# Reshaping a nanobody against a DjlA N-terminal domain-containing protein

The surface covered here lies near one end of the target, a co-chaperone DjlA N-terminal domain-containing protein from a Gammaproteobacteria bacterium. Helices supply a greasy patch edged with acidic side chains, and a loop beside them adds more acid and some exposed backbone. The binder is a nanobody, which reaches this surface with three loops: CDR1, CDR2 and CDR3. Structures and binding changes alike come from computer prediction; nothing here was measured in a lab.

Target sequence: MQLMEPGYLEGKSRSARAMRDLFIAGAILIAEADRGITEKERAVLKGFLGEAYAIDKLDSARLATLLPQRITDVKNETAFSQRMQVIRDLCLVASADKPVATGEVLVLNRIAEGLEVPLSFVEQSLDIPSDLD

Starting nanobody: QVQLVESGGGLVQAGGSLRLSCAASGINFLFYTMAWYRQDPGKQRALVARITVGGIINYDDSVKGRFTISRDNAKNTVHLQMNSLKPEDTAVYYCNANNKSRGLNYWGQGTQVTVSS

Here is the predicted structure of the unmutated complex.
């Protein structure tokens, strides 16, 4: 199912802007975690950001330095359900190329930890088996 | 089956160094906060160092600057580099793996560290 609602990616509120900023940083860091952005990842990113979005102009090193503050901004500006939404959307980016790489999981875990989103939600969203199965 | 296997303990002179290792199996390692605890006779286990799933590190004040925790996610291992050891560092050290969101918590068998003056 594709998200057709404008949601936080097109919203103008403080919380929507914080969520969008975090999504962009997280998504680019996930997509570049192992090797540059793949065609499948690019397609997913354009689905979220728009076909005309200049993905190649984003600086992953700068986004990495901004990530801690952007996590804090979202934690302070949003409800739990909104934080879950950002994590779910980031998991969709990571799942563009299965299996999900270790570097992508590390970025997701860092963001989920800072947003206090349960790690079980990340595991389920990435379709990772339970340790106890 | 879940197993945490510690190694690297032993007897060392004050001022010396030891490196503890813990090999984890049977868990999705990336989703566990890894930690080292110590236990003195008759006391509860006390946190020494922790490294979270997101890479956040916490140390007990008594070891800050002397001990370094690290994790190797490729080998499913966590390490505790113990420098400038003091006799008061003598204890059994335990590896711990915790997944708070699933309520899962595992312990290793412990490894004895003894620091002589």
């Amino acid at each position: 199912m594709q998200l057709m609602e404008p949601g936080y990616l097109e919203g103008k509120s403080r919380s929507a802007r914080a969520m969008r900023d975090l999504f962009i940083a997280g998504a680019i860091l996930i997509a570049e975690a192992d090797r540059g952005i793949t065609e499948k990842e690019r397609a997913v990113l354009k689905g979220f950001l728009g076909e005309a979005y200049a993905i190649d102009k984003l600086d992953s090193a700068r986004l990495a330095t901004l990530l801690p503050q952007r996590i804090t901004d979202v934690k302070n500006e949003t409800a739990f359900s909104q934080r879950m939404q950002v994590i779910r959307d980031l998991c969709l980016v990571a799942s563009a190329d299965k299996p999900v790489a270790t570097g992508e999981v590390l970025v997701l875990n860092r963001i989920a930890e800072g947003l206090e989103v349960p790690l079980s939600f990340v595991e389920q969203s990435l379709d990772i088996p339970s340790d106890l199965d | 089956q879940v197993q945490l296997v510690e190694s690297g303990g032993g007897l060392v002179q004050a001022g010396g160094s030891l490196r503890l290792s813990c090999a984890a199996s049977g868990i999705n390692f990336l989703f566990y906060t890894m930690a080292w605890y110590r236990q003195d006779p008759g006391k509860q286990r006390a946190l020494v160092a922790r490294i979270t799933v997101g890479g956040i590190i916490n140390y007990d004040d008594s070891v800050k600057g002397r001990f370094t925790i690290s994790r190797d996610n490729a080998k499913n291992t966590v390490h505790l580099q113990m420098n400038s050891l003091k006799p008061e560092d003598t204890a059994v050290y335990y590896c711990n793996a915790n997944n708070k969101s699933r309520g899962l918590n595992y312990w290793g068998q412990g490894t004895q560290v003894t620091v002589s003056s």

Numbering runs sequentially along each chain shown, not by an antibody scheme.

In the starting model, CDR1 does much of the work. The binder's F31 sits among the target's V105, N109, L119, V122, E123 and I128, while L30 packs against T102, V105 and L106. N28 and Y32 reach the loop around P129 and D131. From CDR2, T52 and G54 hydrogen-bond to E113, and V53 rests on N109 and L119. From CDR3, N99 and R102 meet E123, and S101 meets P118 and S120. This design is the first baseline; a variant replaces it only if it is predicted to bind better.

Variant 1. The edits are N28→S in CDR1 and R102→I in CDR3. In the baseline, N28's side chain hydrogen-bonds to the backbone of the target's P129, and its own backbone bonds to D131. R102 forms a salt bridge with E123 and packs on S130. The predicted binding outlook for the pair is negative, so the baseline stays. The variant's pose is too uncertain to read new contacts from. One likely reason is that isoleucine has no charge with which to answer E123.

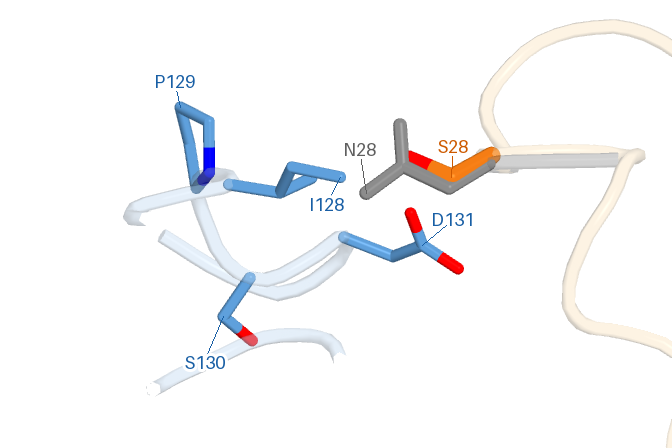
Close-up of N28→S with the target's I128, P129, S130 and D131, the variant laid onto the earlier design's pose; the old side chain is gray, the new one orange and the target's residues blue. Dashes in these pictures mark polar contacts in a single prediction; some don't hold up in repeat predictions, and the text doesn't count them.

Variant 2. Three edits go in: I56→V in CDR2, and R102→P and L104→F in CDR3. I56 only grazes the target's E113, R102 holds its salt bridge with E123, and L104 has no lasting contact with the target. From what the model says, the trio likely diminishes binding, and the baseline is kept. The new side chains cannot be placed reliably. Proline, like isoleucine before it, would leave E123 without a charged partner, which may be part of the cost.

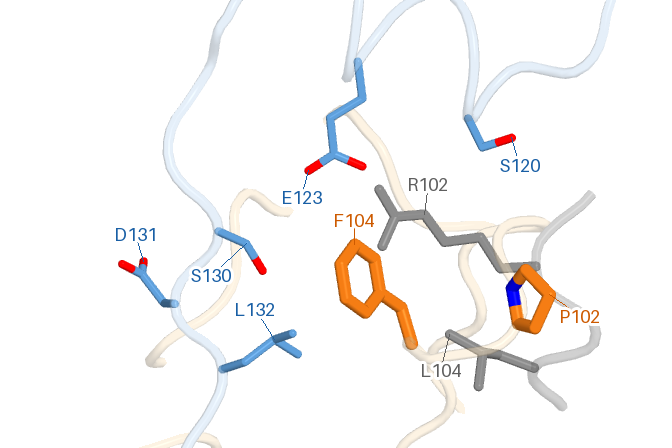
Close-up of R102→P and L104→F with the target's S120, E123, S130, D131 and L132.

Variant 3. This one combines N28→L and F31→L in CDR1 with N99→D in CDR3. N28 bonds to P129 and D131, F31 fills the greasy patch between V105 and I128, and N99 hydrogen-bonds to the target's E123. Affinity annotation, as predicted: a decline from the baseline, which therefore stands. No trustworthy contacts emerge for the three replacements. Aspartate at 99 would probably set one negative charge against another at E123, though the edits cannot be judged separately.

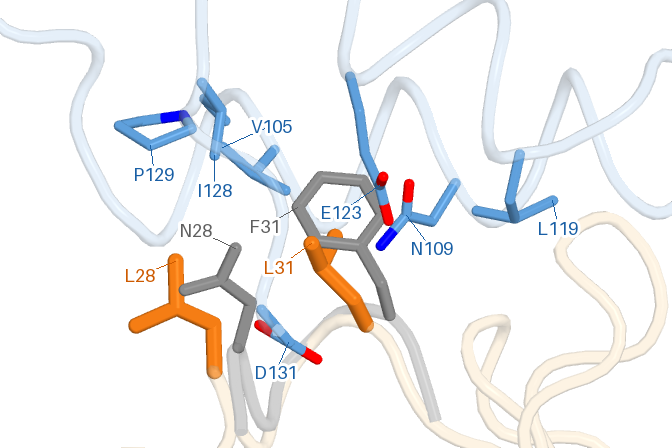
Close-up of F31→L and N28→L with the target's V105, N109, L119, E123, I128, P129 and D131, the variant laid onto the earlier design's pose.

Variant 4. The edits are N28→R, F31→L and R102→D. The first two replace the same CDR1 contacts with P129, D131 and the greasy patch; the third replaces the arginine that pairs with E123. As a result of these edits, predicted affinity decreases, and the baseline is unchanged. The model is unsure how the new residues sit. A plausible contributor is the reversed charge at 102, which would swap attraction to E123 for repulsion.

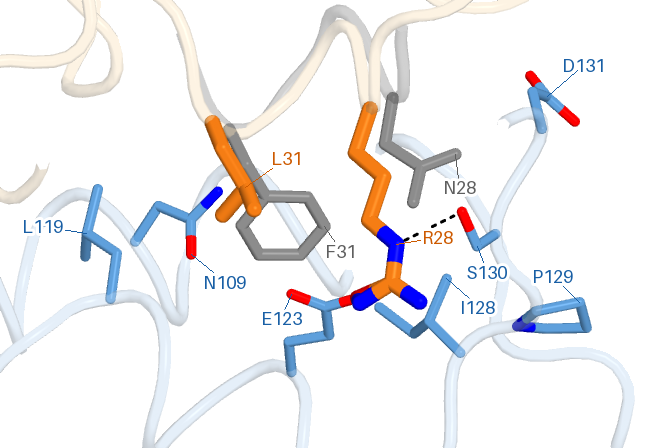
Close-up of F31→L and N28→R with the target's N109, L119, E123, I128, P129, S130 and D131.

Variant 5. All three edits fall in CDR1: G26→R, N28→I and F31→H. G26 only brushes the target's D131, N28 makes its bonds to P129 and D131, and F31 packs into the patch formed by V105, N109, L119, V122, E123 and I128. The predicted binding outlook is negative, and the baseline carries on. Contacts for the new residues are not dependable. Histidine is aromatic but more polar than phenylalanine, so it probably suits the greasy patch less well.

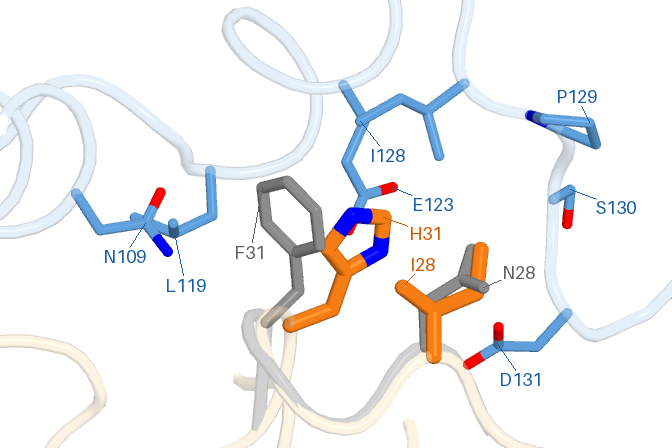
Close-up of F31→H and N28→I with the target's N109, L119, E123, I128, P129, S130 and D131, the variant laid onto the earlier design's pose.

Variant 6. Two CDR3 edits are made, N98→D and S101→D. N98 has no steady contact with the target. S101 packs on P118, and its side chain hydrogen-bonds to the backbone of S120. From what the model says, the pair likely enhances binding, and by a large margin, so both edits are carried forward. D98 still touches nothing steadily. D101 keeps its place on P118 and now bonds to the backbone of both L119 and S120. Elsewhere, N28 gains a hydrogen bond to E123, while F31 loses its packing on L119. Aspartate's charge probably strengthens its hydrogen bonding here, but N98→D may also contribute.

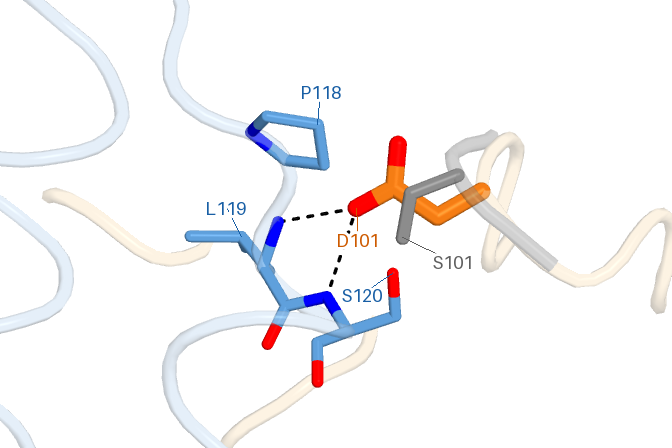
Close-up of S101→D with the target's P118, L119 and S120.

Variant 7. On the new baseline, the edits are V53→Q and G54→H in CDR2 and D101→N in CDR3. V53 packs on the target's N109 and L119, G54's backbone bonds to E113, and D101 holds P118 and the backbone of L119 and S120. Affinity annotation, as predicted: a large decline from the baseline, which remains in place. The model gives no reliable view of the replacements. Asparagine is close to aspartate in size but uncharged, so losing the charge at 101 may matter.

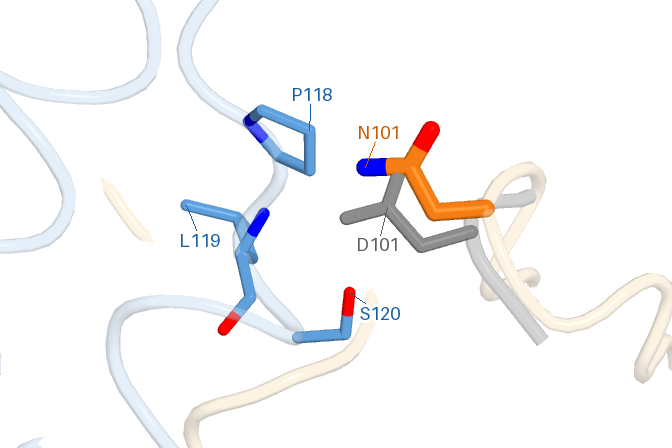
Close-up of D101→N with the target's P118, L119 and S120, the variant laid onto the earlier design's pose.

Variant 8. The edits are Y32→K in CDR1 and G54→S in CDR2. Y32 packs on the target's D131 and hydrogen-bonds to it; G54 offers only a backbone bond to E113. As a result of the pair, predicted affinity increases, a plain gain, and the variant becomes the baseline. K32 forms a salt bridge with D131, while S54 packs on R110 and hydrogen-bonds to E113. Around them, G26 bonds backbone to backbone with L132, I27 packs on D131, and Y106 bonds to D131. N28 gives up some of its contact with D131, and L30 its packing on L106. The likely benefit is a positive charge facing a negative one at D131, plus a small polar group near E113.

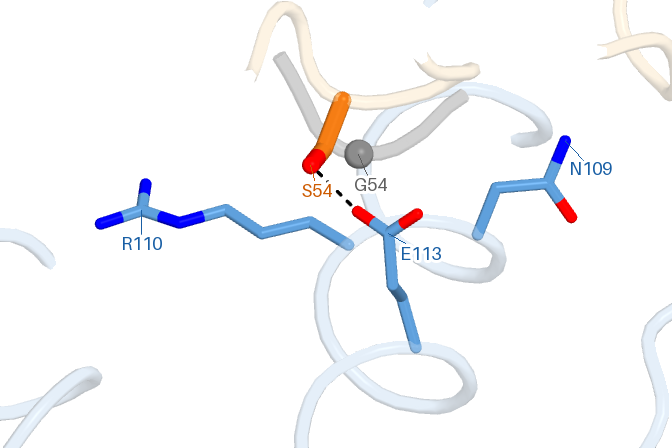
Close-up of G54→S with the target's N109, R110 and E113.

Variant 9. Two CDR3 edits follow, N99→T and D101→S. In this baseline N99 has no steady contact with the target, whereas D101 packs on P118 and bonds to the backbone of L119 and S120. The predicted binding outlook is strongly negative, and the baseline holds its place. T99 merely skims D131, and S101 keeps no lasting contact at all. The loss of D101's bonds is the likelier cause, since N99 had little to lose.

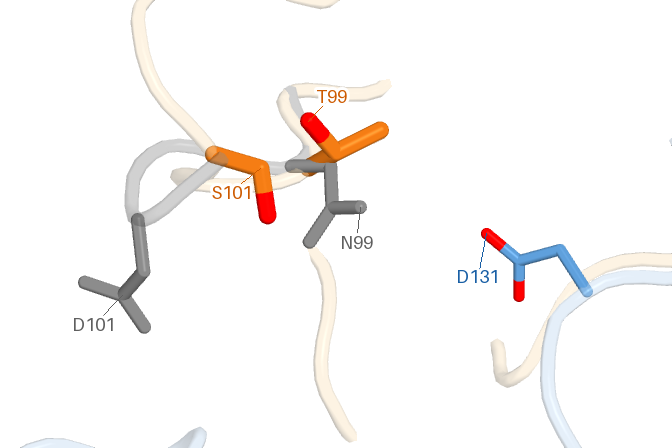
Close-up of D101→S and N99→T with the target's D131, the old binder laid onto the new pose.

Variant 10. The edits are N28→T in CDR1 and S54→R in CDR2. N28 now hydrogen-bonds to E123 as well as to the backbone of P129, with its own backbone still bonded to D131. S54 packs on R110 and bonds to E113. From what the model says, the two edits likely diminish binding by a large amount, and the baseline is retained. Where the new side chains settle is unclear. Arginine is far bulkier than serine and carries the same charge as the neighboring R110, which may count against it.

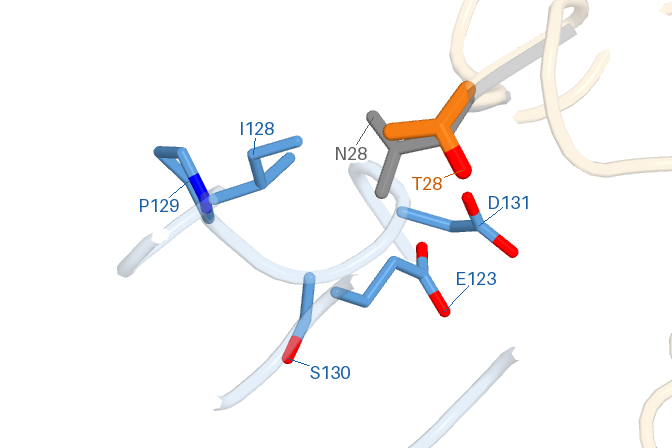
Close-up of N28→T with the target's E123, I128, P129, S130 and D131, the variant laid onto the earlier design's pose.

Variant 11. Here G26→Y in CDR1 joins S54→N in CDR2. G26 bonds through its backbone to the backbone of the target's L132; S54 packs on R110 and bonds to E113. Affinity annotation, as predicted: a large decline from the baseline, which stays. Yet Y26 keeps the L132 bond and adds packing there, and N54 keeps E113 and R110 while adding N109. The losses fall on neighbors: I27 leaves D131, T52 loses its bond to E113, and V53 its packing on L119. The larger side chains may disturb contacts already in place.

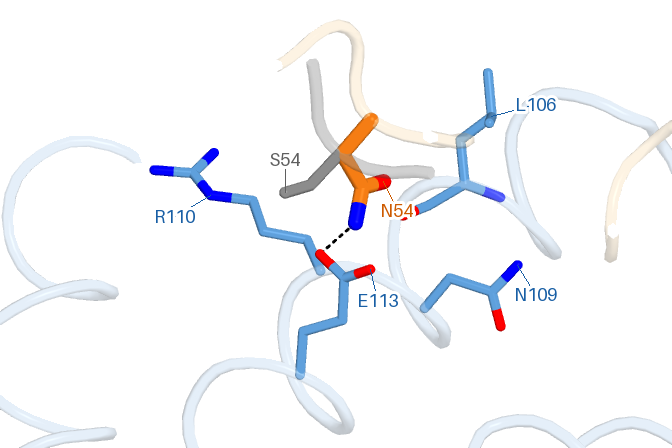
Close-up of S54→N with the target's L106, N109, R110 and E113.

Variant 12. The edits are L30→P and K32→E in CDR1, with D101→Y in CDR3. L30 packs on the target's T102 and V105, and its backbone bonds to N109. K32 pairs with D131, and D101 holds P118, L119 and S120. As a result of the three, predicted affinity decreases sharply, and the baseline survives. The replacements have no well-defined contacts. Glutamate at 32 would place like charges together at D131, one probable source of trouble among three.

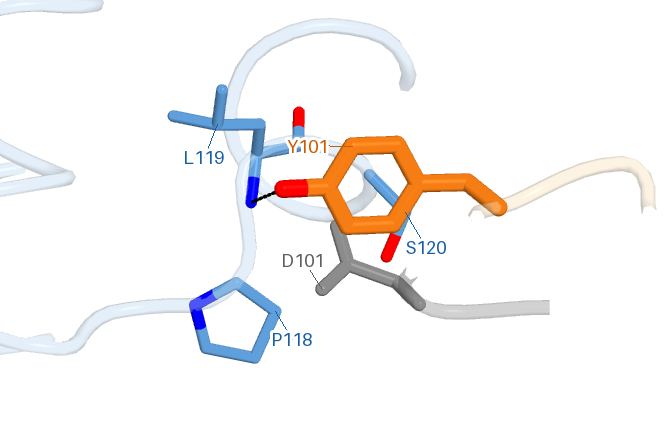
Close-up of D101→Y with the target's P118, L119 and S120.

Variant 13. The edits are N28→R in CDR1 and I56→S in CDR2. N28 bonds to E123, P129 and D131, while I56 only grazes E113. The predicted binding outlook is strongly negative, leaving the baseline as it was. R28 packs on I128 and P129 and keeps its backbone bond to D131, but its side chain makes neither of the hydrogen bonds N28 made. S56 has no steady contact. Those lost bonds are the likelier reason, although I56→S is not ruled out.

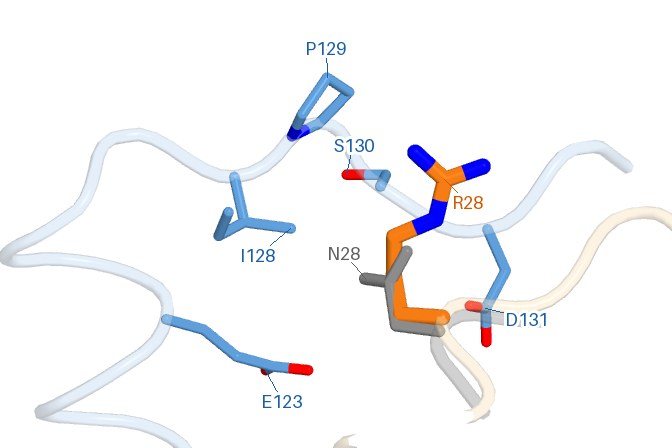
Close-up of N28→R with the target's E123, I128, P129, S130 and D131.

Variant 14. The edits are N28→Q and F31→L in CDR1 and V53→D in CDR2. N28 makes its bonds to E123, P129 and D131, F31 packs among V105, N109, V122, E123 and I128, and V53 rests on N109 and L119. From what the model says, the trio likely diminishes binding, again by a large amount, and the baseline is not replaced. The new contacts cannot be trusted. A charged aspartate is probably a poor substitute for valine against greasy L119.

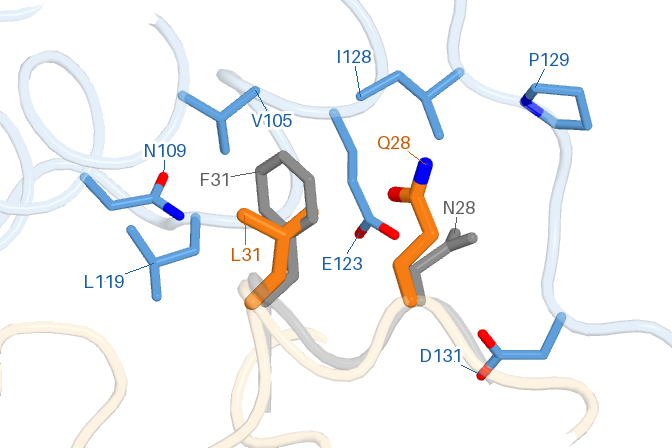
Close-up of F31→L and N28→Q with the target's V105, N109, L119, E123, I128, P129 and D131, the variant laid onto the earlier design's pose.

Variant 15. This variant takes F31→L in CDR1, V53→I in CDR2 and R102→D in CDR3. F31 fills the greasy patch, V53 packs on N109 and L119, and R102 in this baseline packs on the target's S120. Affinity annotation, as predicted: a large decline from the baseline, which goes on unaltered. The model does not settle on contacts for the new residues. Leucine is smaller than phenylalanine and lacks its aromatic ring, so it may fill the patch less fully.

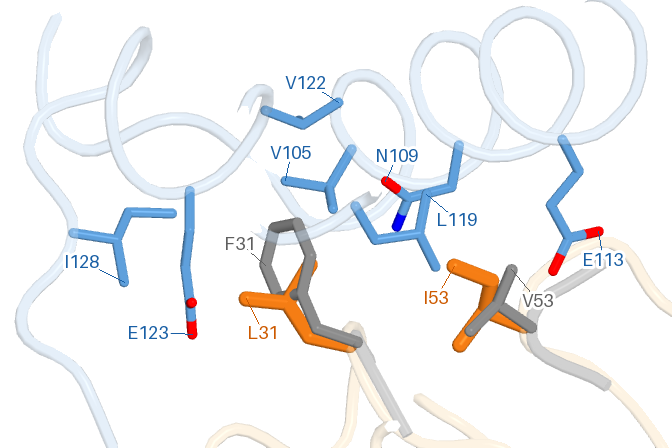
Close-up of F31→L and V53→I with the target's V105, N109, E113, L119, V122, E123 and I128.

Variant 16. Two CDR1 edits are paired, L30→G and K32→T. L30 packs on T102 and V105 with a backbone bond to N109, and K32 forms the salt bridge with D131. As a result of the pair, predicted affinity decreases by a large amount, and the baseline persists. The altered loop cannot be placed with confidence. Glycine has no side chain to pack and threonine no charge to offer D131, so either loss could contribute.

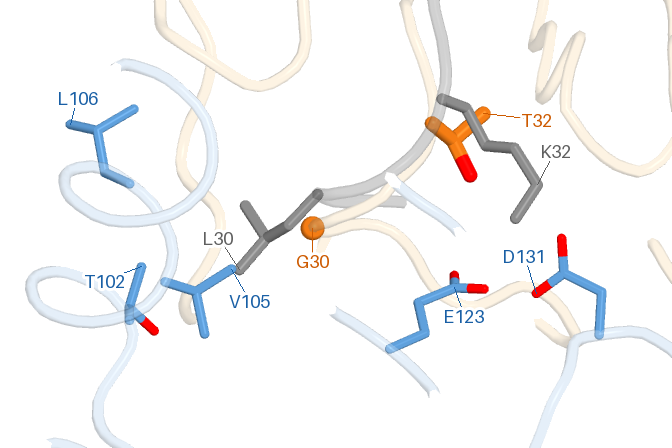
Close-up of L30→G and K32→T with the target's T102, V105, L106, E123 and D131.

Variant 17. The edits are G26→D in CDR1 and D101→G in CDR3. G26 makes its backbone bond to L132, and D101 packs on P118 and bonds to the backbone of L119 and S120. The predicted binding outlook is strongly negative, so the baseline is kept. D26 only skims D131, G101 only skims S120, and I27 loses its packing on D131. S54 does gain a backbone bond to E113. Glycine at 101 has no side chain to replace aspartate's bonds, a likely part of the loss.

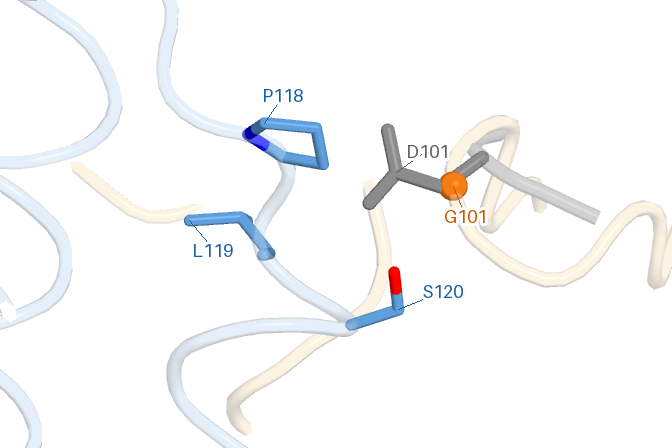
Close-up of D101→G with the target's P118, L119 and S120.

Variant 18. The edits are T33→N in CDR1, N58→D in CDR2 and K100→S in CDR3. None of the three original residues has a steady contact with the target. From what the model says, together they likely enhance binding, a plain gain, and all three are carried forward. N33 lightly touches E113 and L119; D58 and S100 still make no steady contact. The contacts do not explain the improvement, and nothing shows which edit matters.

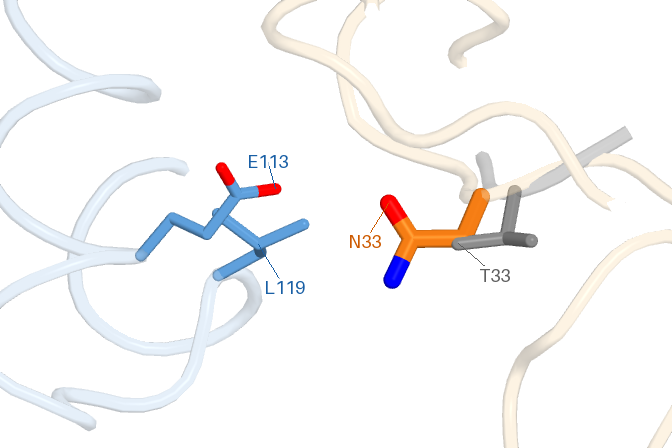
Close-up of T33→N with the target's E113 and L119.

This last variant is the overall best, predicted to bind far better than the starting nanobody. It carries Y32→K, T33→N, G54→S, N58→D, N98→D, K100→S and S101→D.

Final nanobody: QVQLVESGGGLVQAGGSLRLSCAASGINFLFKNMAWYRQDPGKQRALVARITVSGIIDYDDSVKGRFTISRDNAKNTVHLQMNSLKPEDTAVYYCNADNSDRGLNYWGQGTQVTVSS

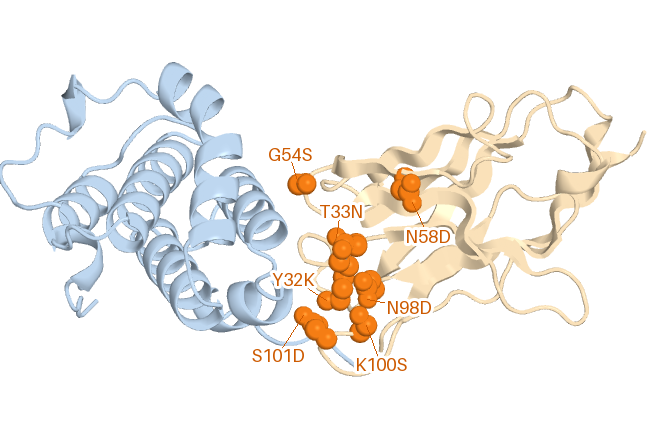
The whole final complex, target pale blue and binder pale orange, with the side chains that differ from the start shown as orange spheres.

What does this target want from a binder? The predictions favor a greasy center with polar and charged contacts around it. At the center, F31 sits among V105, N109, V122, E123 and I128, with L30 and V53 beside it. Leucine or histidine at 31, proline or glycine at 30, and glutamine, aspartate or isoleucine at 53 all appeared in variants that fell behind, though always alongside other edits.

Around that center, the predictions favor asparagine at 28, where it bonds to E123 and to the backbone of P129. Shorter, longer, greasy and charged replacements all came with losses. They also favor lysine at 32 to face D131, a small serine at 54 near E113 and R110, and aspartate at 101 to hold the backbone near S120. Asparagine, serine, tyrosine and glycine at 101 each accompanied a large predicted decline. Arginine at 102, which pairs with E123 in the final model, looks worth keeping, as does glycine at 26, whose backbone meets L132.

The predictions advise against adding negative charge opposite E123 or D131, and against bulk at 26 or 54, even when it brings new contacts. Because every variant combined edits, these remain leanings rather than proven single-residue effects. The gains that came with edits at 33, 58 and 100 are a reminder that contacts alone do not account for every prediction.